The target was a bacterial tetratricopeptide repeat protein.

Target sequence: MIRRVATVVVALALLGCSCAGREASKAIEKADRAYQAEQYDQARAGYEEVLRRWPNSDAAIRAEEGLERLAKVGATPTPDSP

Starting antibody Fv, with VH and VL each numbered sequentially: VH: QVQLQESGAELVRPGASVKLSCKASGYTFGNDDINWVKQRPGQGLEWIGNIDLDSGDTNYNQKFKDKATLTVDKSSNTAYIQLSSPTSEDSAVYYCTRTYLGIFYWGQGTTLTVSA VL: DIQLTQSPALMSASPGEKVTMTCSASSSVHLFYWYQQKPRSSPKPWIYLKSNLASGVPARFSGSGSGTSYSLTISSMEAEDAATYYCQQESYYRSTFGGGTKLELK

In silico complex, binder last:
């Protein structure tokens, strides 16, 4: 009986922590999908948003790696200038 | 292309509320924040805060929470900064900035002079 | 908020000298930028996302660093490089700027 209470508390804690983590995971996965589709400006904007919104998350580490990959393939931002 | 057009220079008396504008045009990806930056003569850059042009959500530097109020008019894509109870310490150039793909674009700056 | 500390506050260099200035963050940052500003002008984007040169910036400039420690380097000083340089970071939609490094031609 006492062991079952501990299990429920752990499960509820995991559920409570997933809301912000789920949002960050969706955002990084969307940015990675854009990268795989060679939509590099969209991927860059997605990675930057993850870094801006969730800088202390696991998704931020993946976003940094994504920006490094963009630099390695020679993808540069399309300039917004004449 | 991203452009920021700020209102013209202002001369005000101490205590007379003032409102500066920044009209944004051009295309962005995702983040649509207008940031406001203060620079006193011969001094460095201070971030005041920002406002999302779509949602109106704001973030403020705590130093400026009681001095500055950021608003937006979504129909004209214009952001505003209102300075309450201006003093000579508020005399500065005020810039608005907007990011585009990791680059911050800057307006030309609006000079505010608060006369004695 | 994350504090950025630039060093030195003031420096000078002769034409052809290598110039290095630094920016230290009070905690680790990801979105990091450099600006050049000359008198009576708005700051200009110079280096974005740590090491990428903005459009029109000469190849003699470079940016490096990660985490809490960043540098801007000019491989060979030119007269037009005399300016004040600012670093900036962004986290949680909040920005901070360094105090600036004024670079003068010797």
């Amino acid at each position: 009986m006492i062991r079952r209470v501990a299990t429920v508390v752990v499960a509820l804690a995991l559920l409570g922590c997933s809301c912000a983590g789920r949002e960050a995971s969706k955002a990084i996965e969307k940015a990675d999908r854009a990268y795989q589709a060679e939509q590099y400006d969209q991927a860059r904007a997605g990675y930057e948003e993850v870094l801006r919104r969730w800088p202390n998350s696991d998704a931020a580490i993946r976003a940094e790696e994504g920006l490094e990959r963009l630099a390695k393939v020679g993808a540069t931002p399309t300039p917004d200038s004449p | 292309q991203v452009q920021l057009q700020e209102s013209g220079a202002e001369l005000v008396r101490p205590g007379a509320s003032v409102k500066l504008s920044c009209k944004a045009s051009g295309y962005t990806f995702g983040n649509d924040d207008i940031n406001w930056v203060k620079q006193r003569p011969g001094q460095g850059l201070e971030w005041i805060g920002n406002i999302d042009l779509d949602s109106g959500d704001t973030n403020y530097n705590q130093k400026f929470k009681d001095k500055a109020t950021l608003t937006v008019d979504k129909s004209s894509n214009t952001a505003y900064i209102q300075l309450s109870s201006p003093t000579s310490e508020d005399s500065a150039v005020y810039y608005c900035t907007r990011t585009y793909l990791g680059i911050f674009y800057w307006g030309q700056g609006t000079t505010l002079t608060v006369s004695a | 908020d994350i504090q950025l500390t630039q060093s030195p506050a003031l420096m000078s260099a002769s034409p052809g000298e290598k110039v290095t200035m630094t920016c230290s963050a009070s905690s680790s940052v990801h979105l990091f930028y450099w600006y050049q500003q000359k008198p009576r002008s708005s700051p200009k984007p110079w280096i974005y996302l740590k090491s990428n040169l903005a459009s029109g910036v000469p190849a003699r400039f470079s940016g490096s660093g990660s985490g809490t420690s960043y540098s801007l380097t000019i491989s060979s000083m030119e007269a037009e490089d005399a300016a004040t340089y600012y670093c900036q970071q962004e986290s949680y939609y909040r920005s901070t700027f360094g105090g600036g490094t004024k670079l003068e031609l010797k």

All structures and binding effects described here were computed, and none were measured.

The first mutant was VL K50S, which replaced a CDR-L2 lysine that formed a salt bridge with the target's Glu64. Its predicted interface was much worse than that of the starting design, which remained the template for further changes. No reliable pose emerged. Serine is short and uncharged, so the lost pairing with Glu64 was the likely cause.

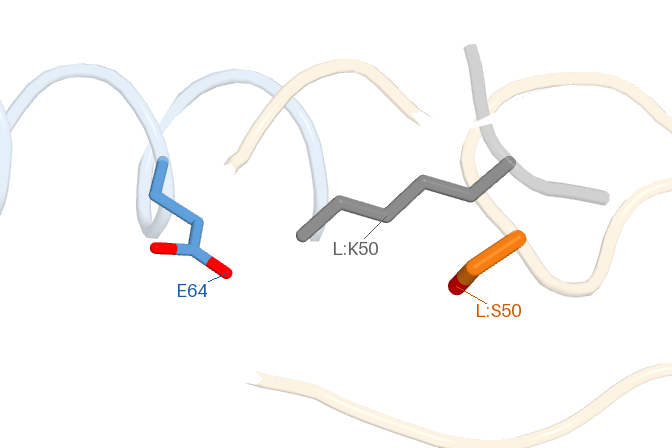
VL K50S near Glu64, with the old side chain in gray, the new one in orange and target residues in blue. Here and below, any dashes link polar atoms that lie close in one sampled model; the text follows the consensus of the predictions, so the two can differ.

VL Y92N changed a CDR-L3 tyrosine that lay against the target's Pro55, hydrogen-bonded to Asn56 and made a backbone-to-backbone hydrogen bond with Arg52. With the template as the baseline, it lowered predicted affinity. The model could not place this mutant with confidence. Asparagine can still form hydrogen bonds, but it probably lacked the reach and the flat ring that suited Pro55.

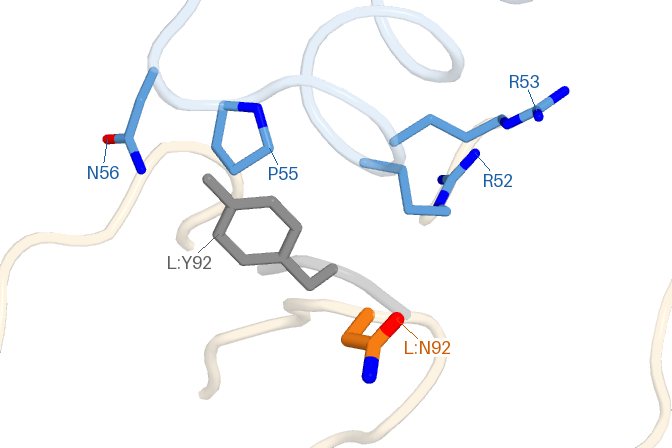
VL Y92N beside the target's Arg52, Arg53, Pro55 and Asn56.

The next mutant combined VH L101N and VL Y93P. The CDR-H3 leucine had touched the target's Pro77, while the CDR-L3 tyrosine had rested on Glu49, Arg52 and Arg53 and hydrogen-bonded to Glu49. This variant was expected to lose a great deal of affinity, and its pose was uncertain. Asparagine made a greasy position polar, and proline removed an aromatic ring while constraining the backbone. Either could have been responsible.

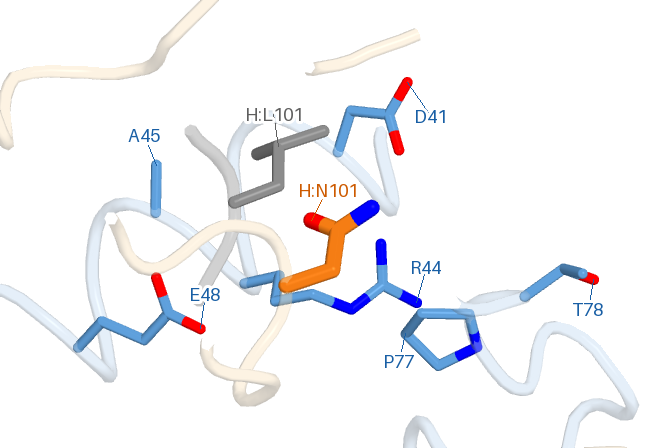
VH L101N with nearby target residues, including Asp41, Arg44 and Pro77.

VH Y100R altered a CDR-H3 tyrosine with no consistent target contact. According to the prediction, it made the binder worse at holding the target. There was no dependable pose, and the old contacts offered no explanation. The ring may have helped to shape its loop.

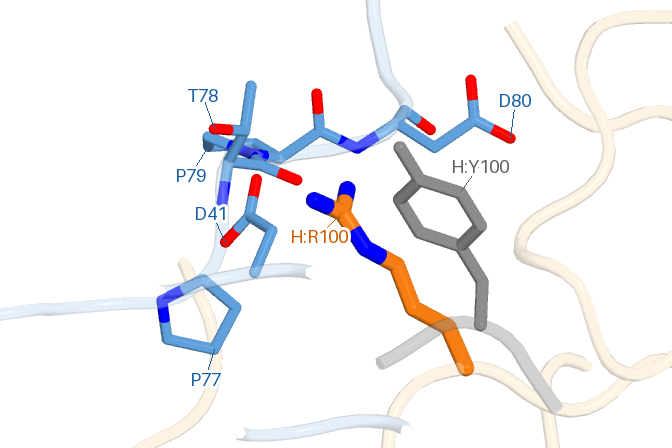
VH Y100R laid onto the template's pose, near the target's Asp41 and Pro77 to Asp80.

VL E90Y replaced a CDR-L3 glutamate that sat against the target's Arg52 in a salt bridge. With this change, the computed verdict for binding was impairment. The complex did not settle into a clear arrangement. Tyrosine is bulkier and neutral, so it presumably left Arg52 without a well-placed counter-charge.

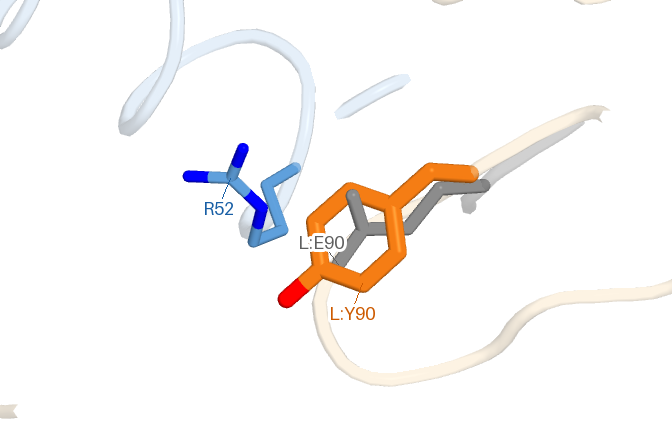
VL E90Y laid onto the template's pose, beside the target's Arg52.

VH Y105R changed a tyrosine at the end of CDR-H3 that only grazed the target's Asp80. The predicted interface was better than the template's, and this mutant became the new template. The arginine formed a salt bridge with Asp80, the pose shifted, and VH Tyr100 gained a hydrogen bond to the backbone of the target's Thr78. A long, positive side chain probably turned a glancing contact into a useful hold on the target's C-terminal tail.

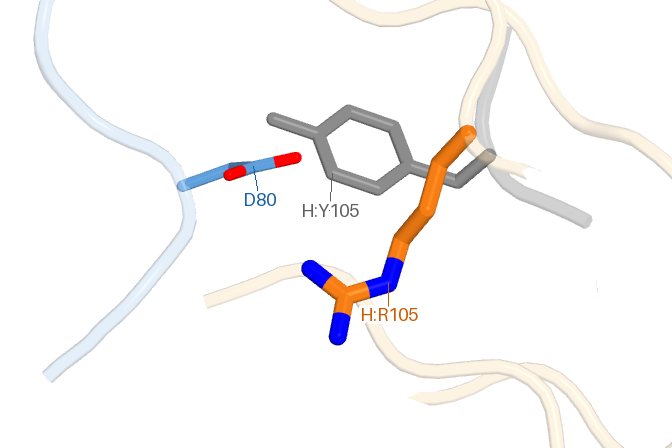
VH Y105R next to the target's Asp80.

VH L101F and VL Y92A came together. In this template the leucine touched the target's Asp41 and Pro77, and the tyrosine still engaged Arg52, Pro55 and Asn56. Relative to that baseline, the pair sharply lowered predicted affinity and gave no trustworthy pose. Removing the tyrosine ring was a plausible cause, given the earlier Y92N result, but the phenylalanine's effect could not be separated from it.

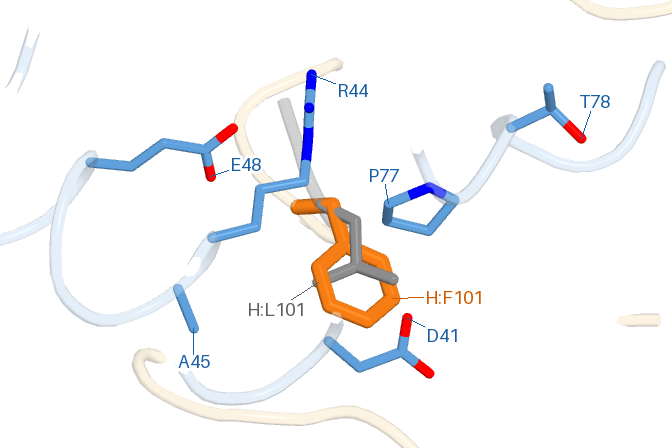
VH L101F among target residues including Asp41, Arg44 and Pro77.

VL E90D shortened the acidic partner of the target's Arg52 by one carbon. The variant was expected to lose affinity. Aspartate kept the salt bridge, but the pose moved. VL Tyr93 lost its hydrogen bond to the target's Glu49, VH Tyr100 lost its bond to Thr78, and VH Val2 left Asp80. Taken with E90Y, this suggested that the position needed both a negative charge and glutamate's reach.

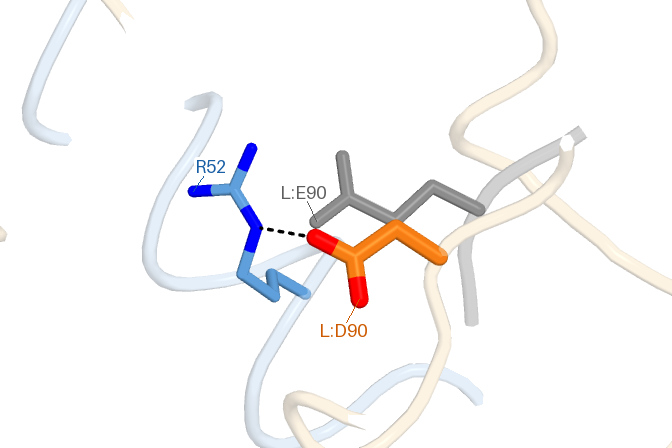
VL E90D beside the target's Arg52.

VH G102S added a small side chain to a CDR-H3 glycine whose backbone hydrogen-bonded to the target's Glu48. According to the prediction, the binder was about as good at holding the target as before, and the template was kept. Serine also hydrogen-bonded to Glu48, which may explain the tolerance. VH Val2 and VH Tyr100 lost their contacts with the target's Asp80 and Thr78, apparently at little net cost.

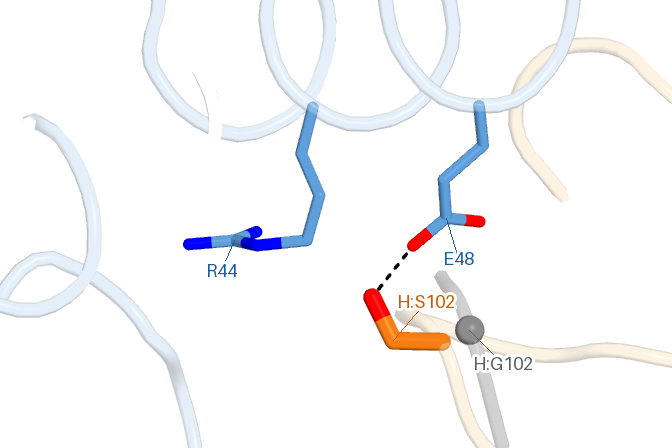
VH G102S near the target's Arg44 and Glu48.

VL Y48L changed a framework tyrosine that just brushed the target's Pro77. Here the computed verdict for binding was severe impairment. Leucine made no lasting target contact, and the pose shifted. VH Tyr100 moved onto the target's Ser81, while it and VH Val2 gave up the same contacts as in G102S. Since that mutant had tolerated those losses, the missing aromatic ring seemed a likelier cause, perhaps because it supported the neighboring loops.

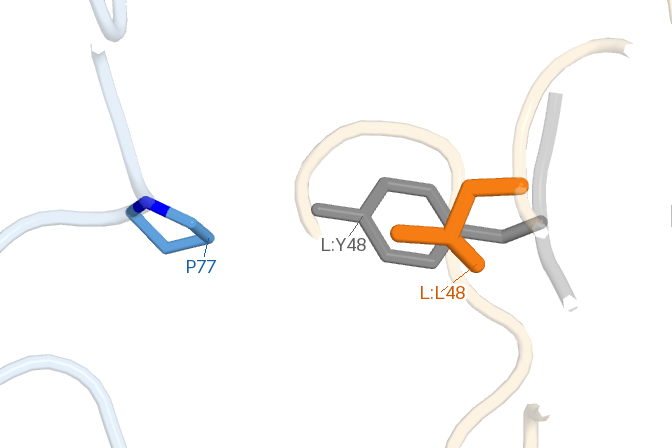
VL Y48L near the target's Pro77.

VL Y93D replaced the tyrosine that now lay against the target's Arg3, Glu49, Arg52 and Arg53 and hydrogen-bonded to Glu49. Its predicted interface was far worse than the template's, with no convincing pose. An acid might seem a good match for so many arginines, but it removed a broad packing surface and may have repelled Glu49. Both mutants lacking this ring had now fared badly.

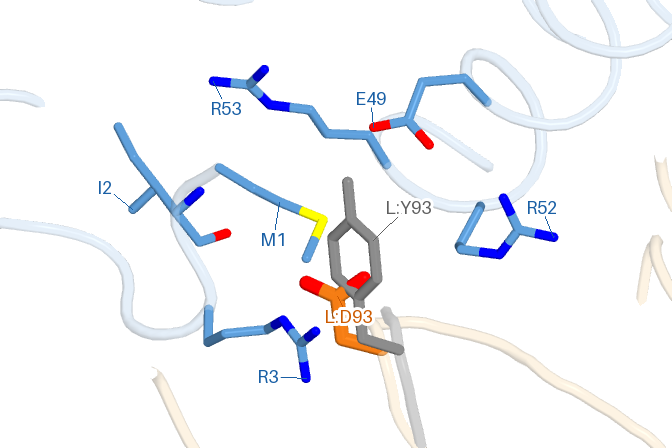
VL Y93D laid onto the template's pose, near target residues including Arg3, Glu49, Arg52 and Arg53.

VL N52S altered a CDR-L2 asparagine that had no regular contact with the target. Against the template, it greatly lowered predicted affinity. Serine made no regular contact either, and VH Val2 and VH Tyr100 again let go of the target's Asp80 and Thr78. These contacts did not explain so large a drop.

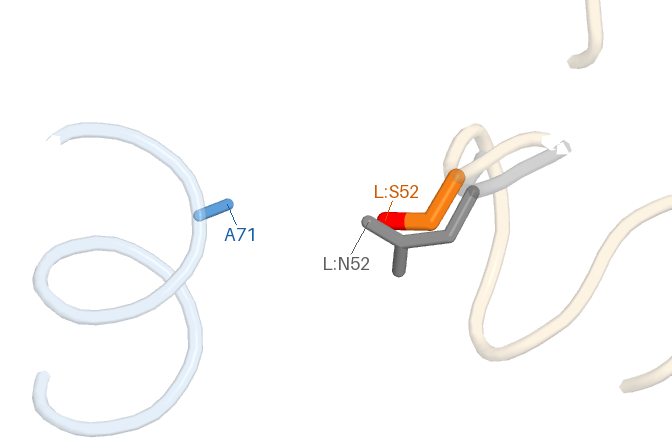
VL N52S near the target's Ala71.

The next mutant paired VH D33E with VH L101W. The CDR-H1 aspartate had formed a salt bridge with the target's Arg3, and the leucine had touched Asp41 and Pro77. This variant was expected to gain affinity, and it became the template with both changes. In a shifted pose, VH Glu33 paired with the target's Arg52. The tryptophan packed against Arg44, Leu67, Leu70, Ala71, Thr76 and Pro79 and hydrogen-bonded to the backbone of Pro77.

VH Phe29 also gained a backbone hydrogen bond with the target's Arg44, and VH Tyr100 settled on Pro77 as it and VH Val2 gave up their earlier tail contacts. The large indole appeared to suit the mostly nonpolar patch between the target's helices and tail, although this mutant alone could not divide the credit.

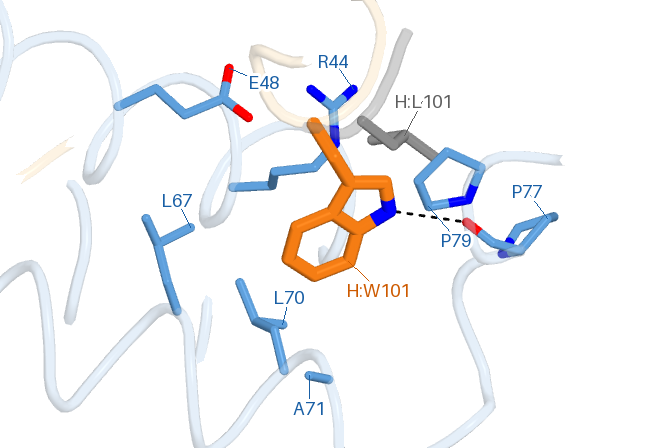
VH L101W, with the old binder laid onto the new pose, among target residues including Arg44, Leu67, Leu70, Ala71, Pro77 and Pro79.

VH W101L put leucine back in place of the tryptophan that covered this patch, while keeping VH Glu33. According to the prediction, it made the binder far worse at holding the target. The pose shifted, and leucine reached only the target's Asp41 and Pro77. VH Tyr100 returned to Thr78 and Asp80, and VL Leu49 met Glu48, but the VH Glu33 salt bridge and VH Phe29 hydrogen bond disappeared. This isolated the tryptophan's importance and suggested that it anchored the pose on which those bonds depended.

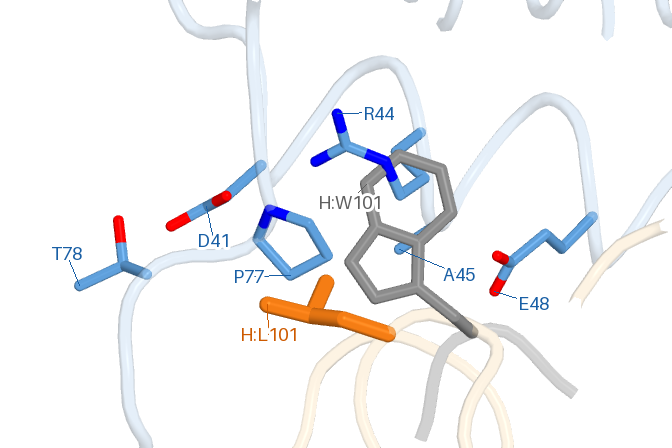
VH W101L, with the old binder laid onto the new pose, near target residues including Asp41, Arg44 and Pro77.

VL Y92W enlarged the ring that lay on the target's Pro55 and hydrogen-bonded to Asn56. The computed verdict for binding was heavy impairment. Tryptophan kept the backbone bond with Arg52 and touched Pro55 and Asn56, but no longer hydrogen-bonded to Asn56. As the pose moved, VH Trp101 traded the target's Leu70 for Asp41, VL Tyr93 stopped packing against Glu49, and VH Phe29 lost its bond to Arg44. With smaller and larger replacements both faring poorly, tyrosine's size and hydroxyl seemed closely matched to this site.

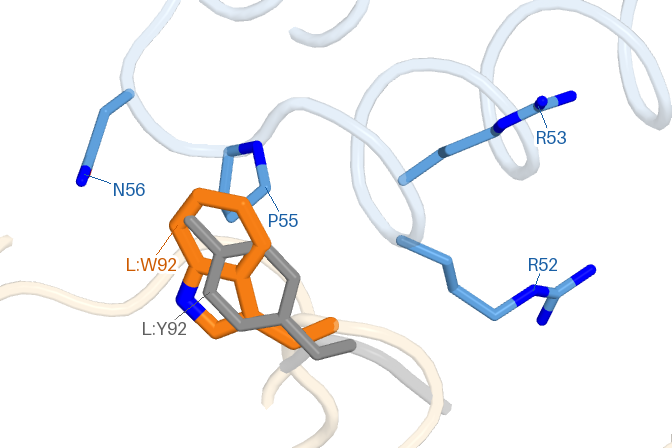
VL Y92W beside the target's Arg52, Arg53, Pro55 and Asn56.

VL Y48F removed the hydroxyl from the framework tyrosine, which by now rested on the target's Thr78 and Pro79. The predicted interface was better than the template's, and the change was kept. Phenylalanine preserved both contacts, and VL Pro45 gained a backbone hydrogen bond with the target's Ser81. Read alongside Y48L on an earlier template, this suggested that the ring mattered, while dropping the hydroxyl may have let the tail lie more comfortably.

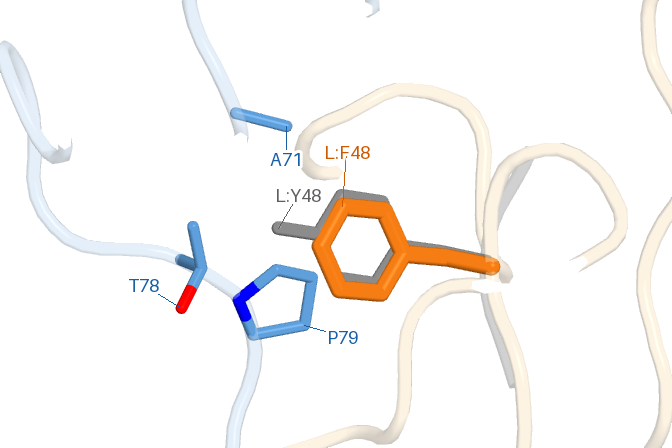
VL Y48F near the target's Ala71, Thr78 and Pro79.

That mutant was the best design overall, carrying VH D33E, L101W and Y105R together with VL Y48F. It was predicted to bind far better than the starting design, with a confidently modelled interface.

Final sequence: VH: QVQLQESGAELVRPGASVKLSCKASGYTFGNDEINWVKQRPGQGLEWIGNIDLDSGDTNYNQKFKDKATLTVDKSSNTAYIQLSSPTSEDSAVYYCTRTYWGIFRWGQGTTLTVSA VL: DIQLTQSPALMSASPGEKVTMTCSASSSVHLFYWYQQKPRSSPKPWIFLKSNLASGVPARFSGSGSGTSYSLTISSMEAEDAATYYCQQESYYRSTFGGGTKLELK

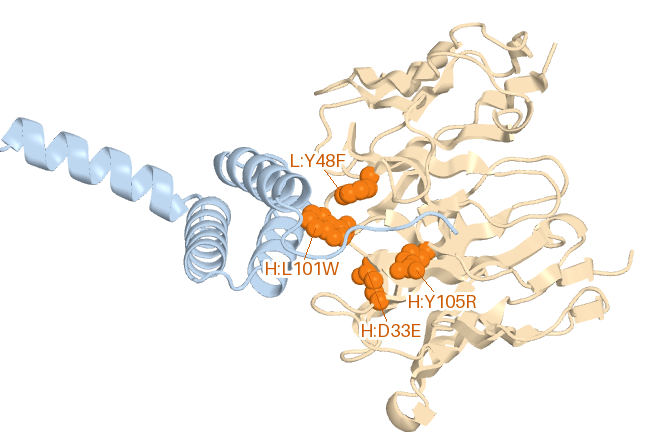
The final complex, with the target in pale blue, the binder in pale orange and side chains that differ from the start as orange spheres.

For this target, the predictions favored well-placed charges and fitted aromatic rings. The preferred charges were lysine at VL 50 for the target's Glu64, arginine at VH 105 for Asp80, and glutamate at VL 90 for Arg52. VH Glu33 also paired with Arg52, though its own benefit was never isolated. Among the rings, they favored tryptophan at VH 101 against the target's Leu67, Leu70, Ala71 and tail, tyrosines at VL 92 and 93 along the stretch from Glu49 to Asn56, and phenylalanine at VL 48 against Thr78 and Pro79.

The predictions argued against removing or shortening the charged partners, swapping those rings for smaller non-aromatic side chains, or enlarging VL Tyr92. They also favored keeping VH Tyr100 and VL Asn52, which looked idle when changed but in the final model engaged the target's tail and Glu68, respectively.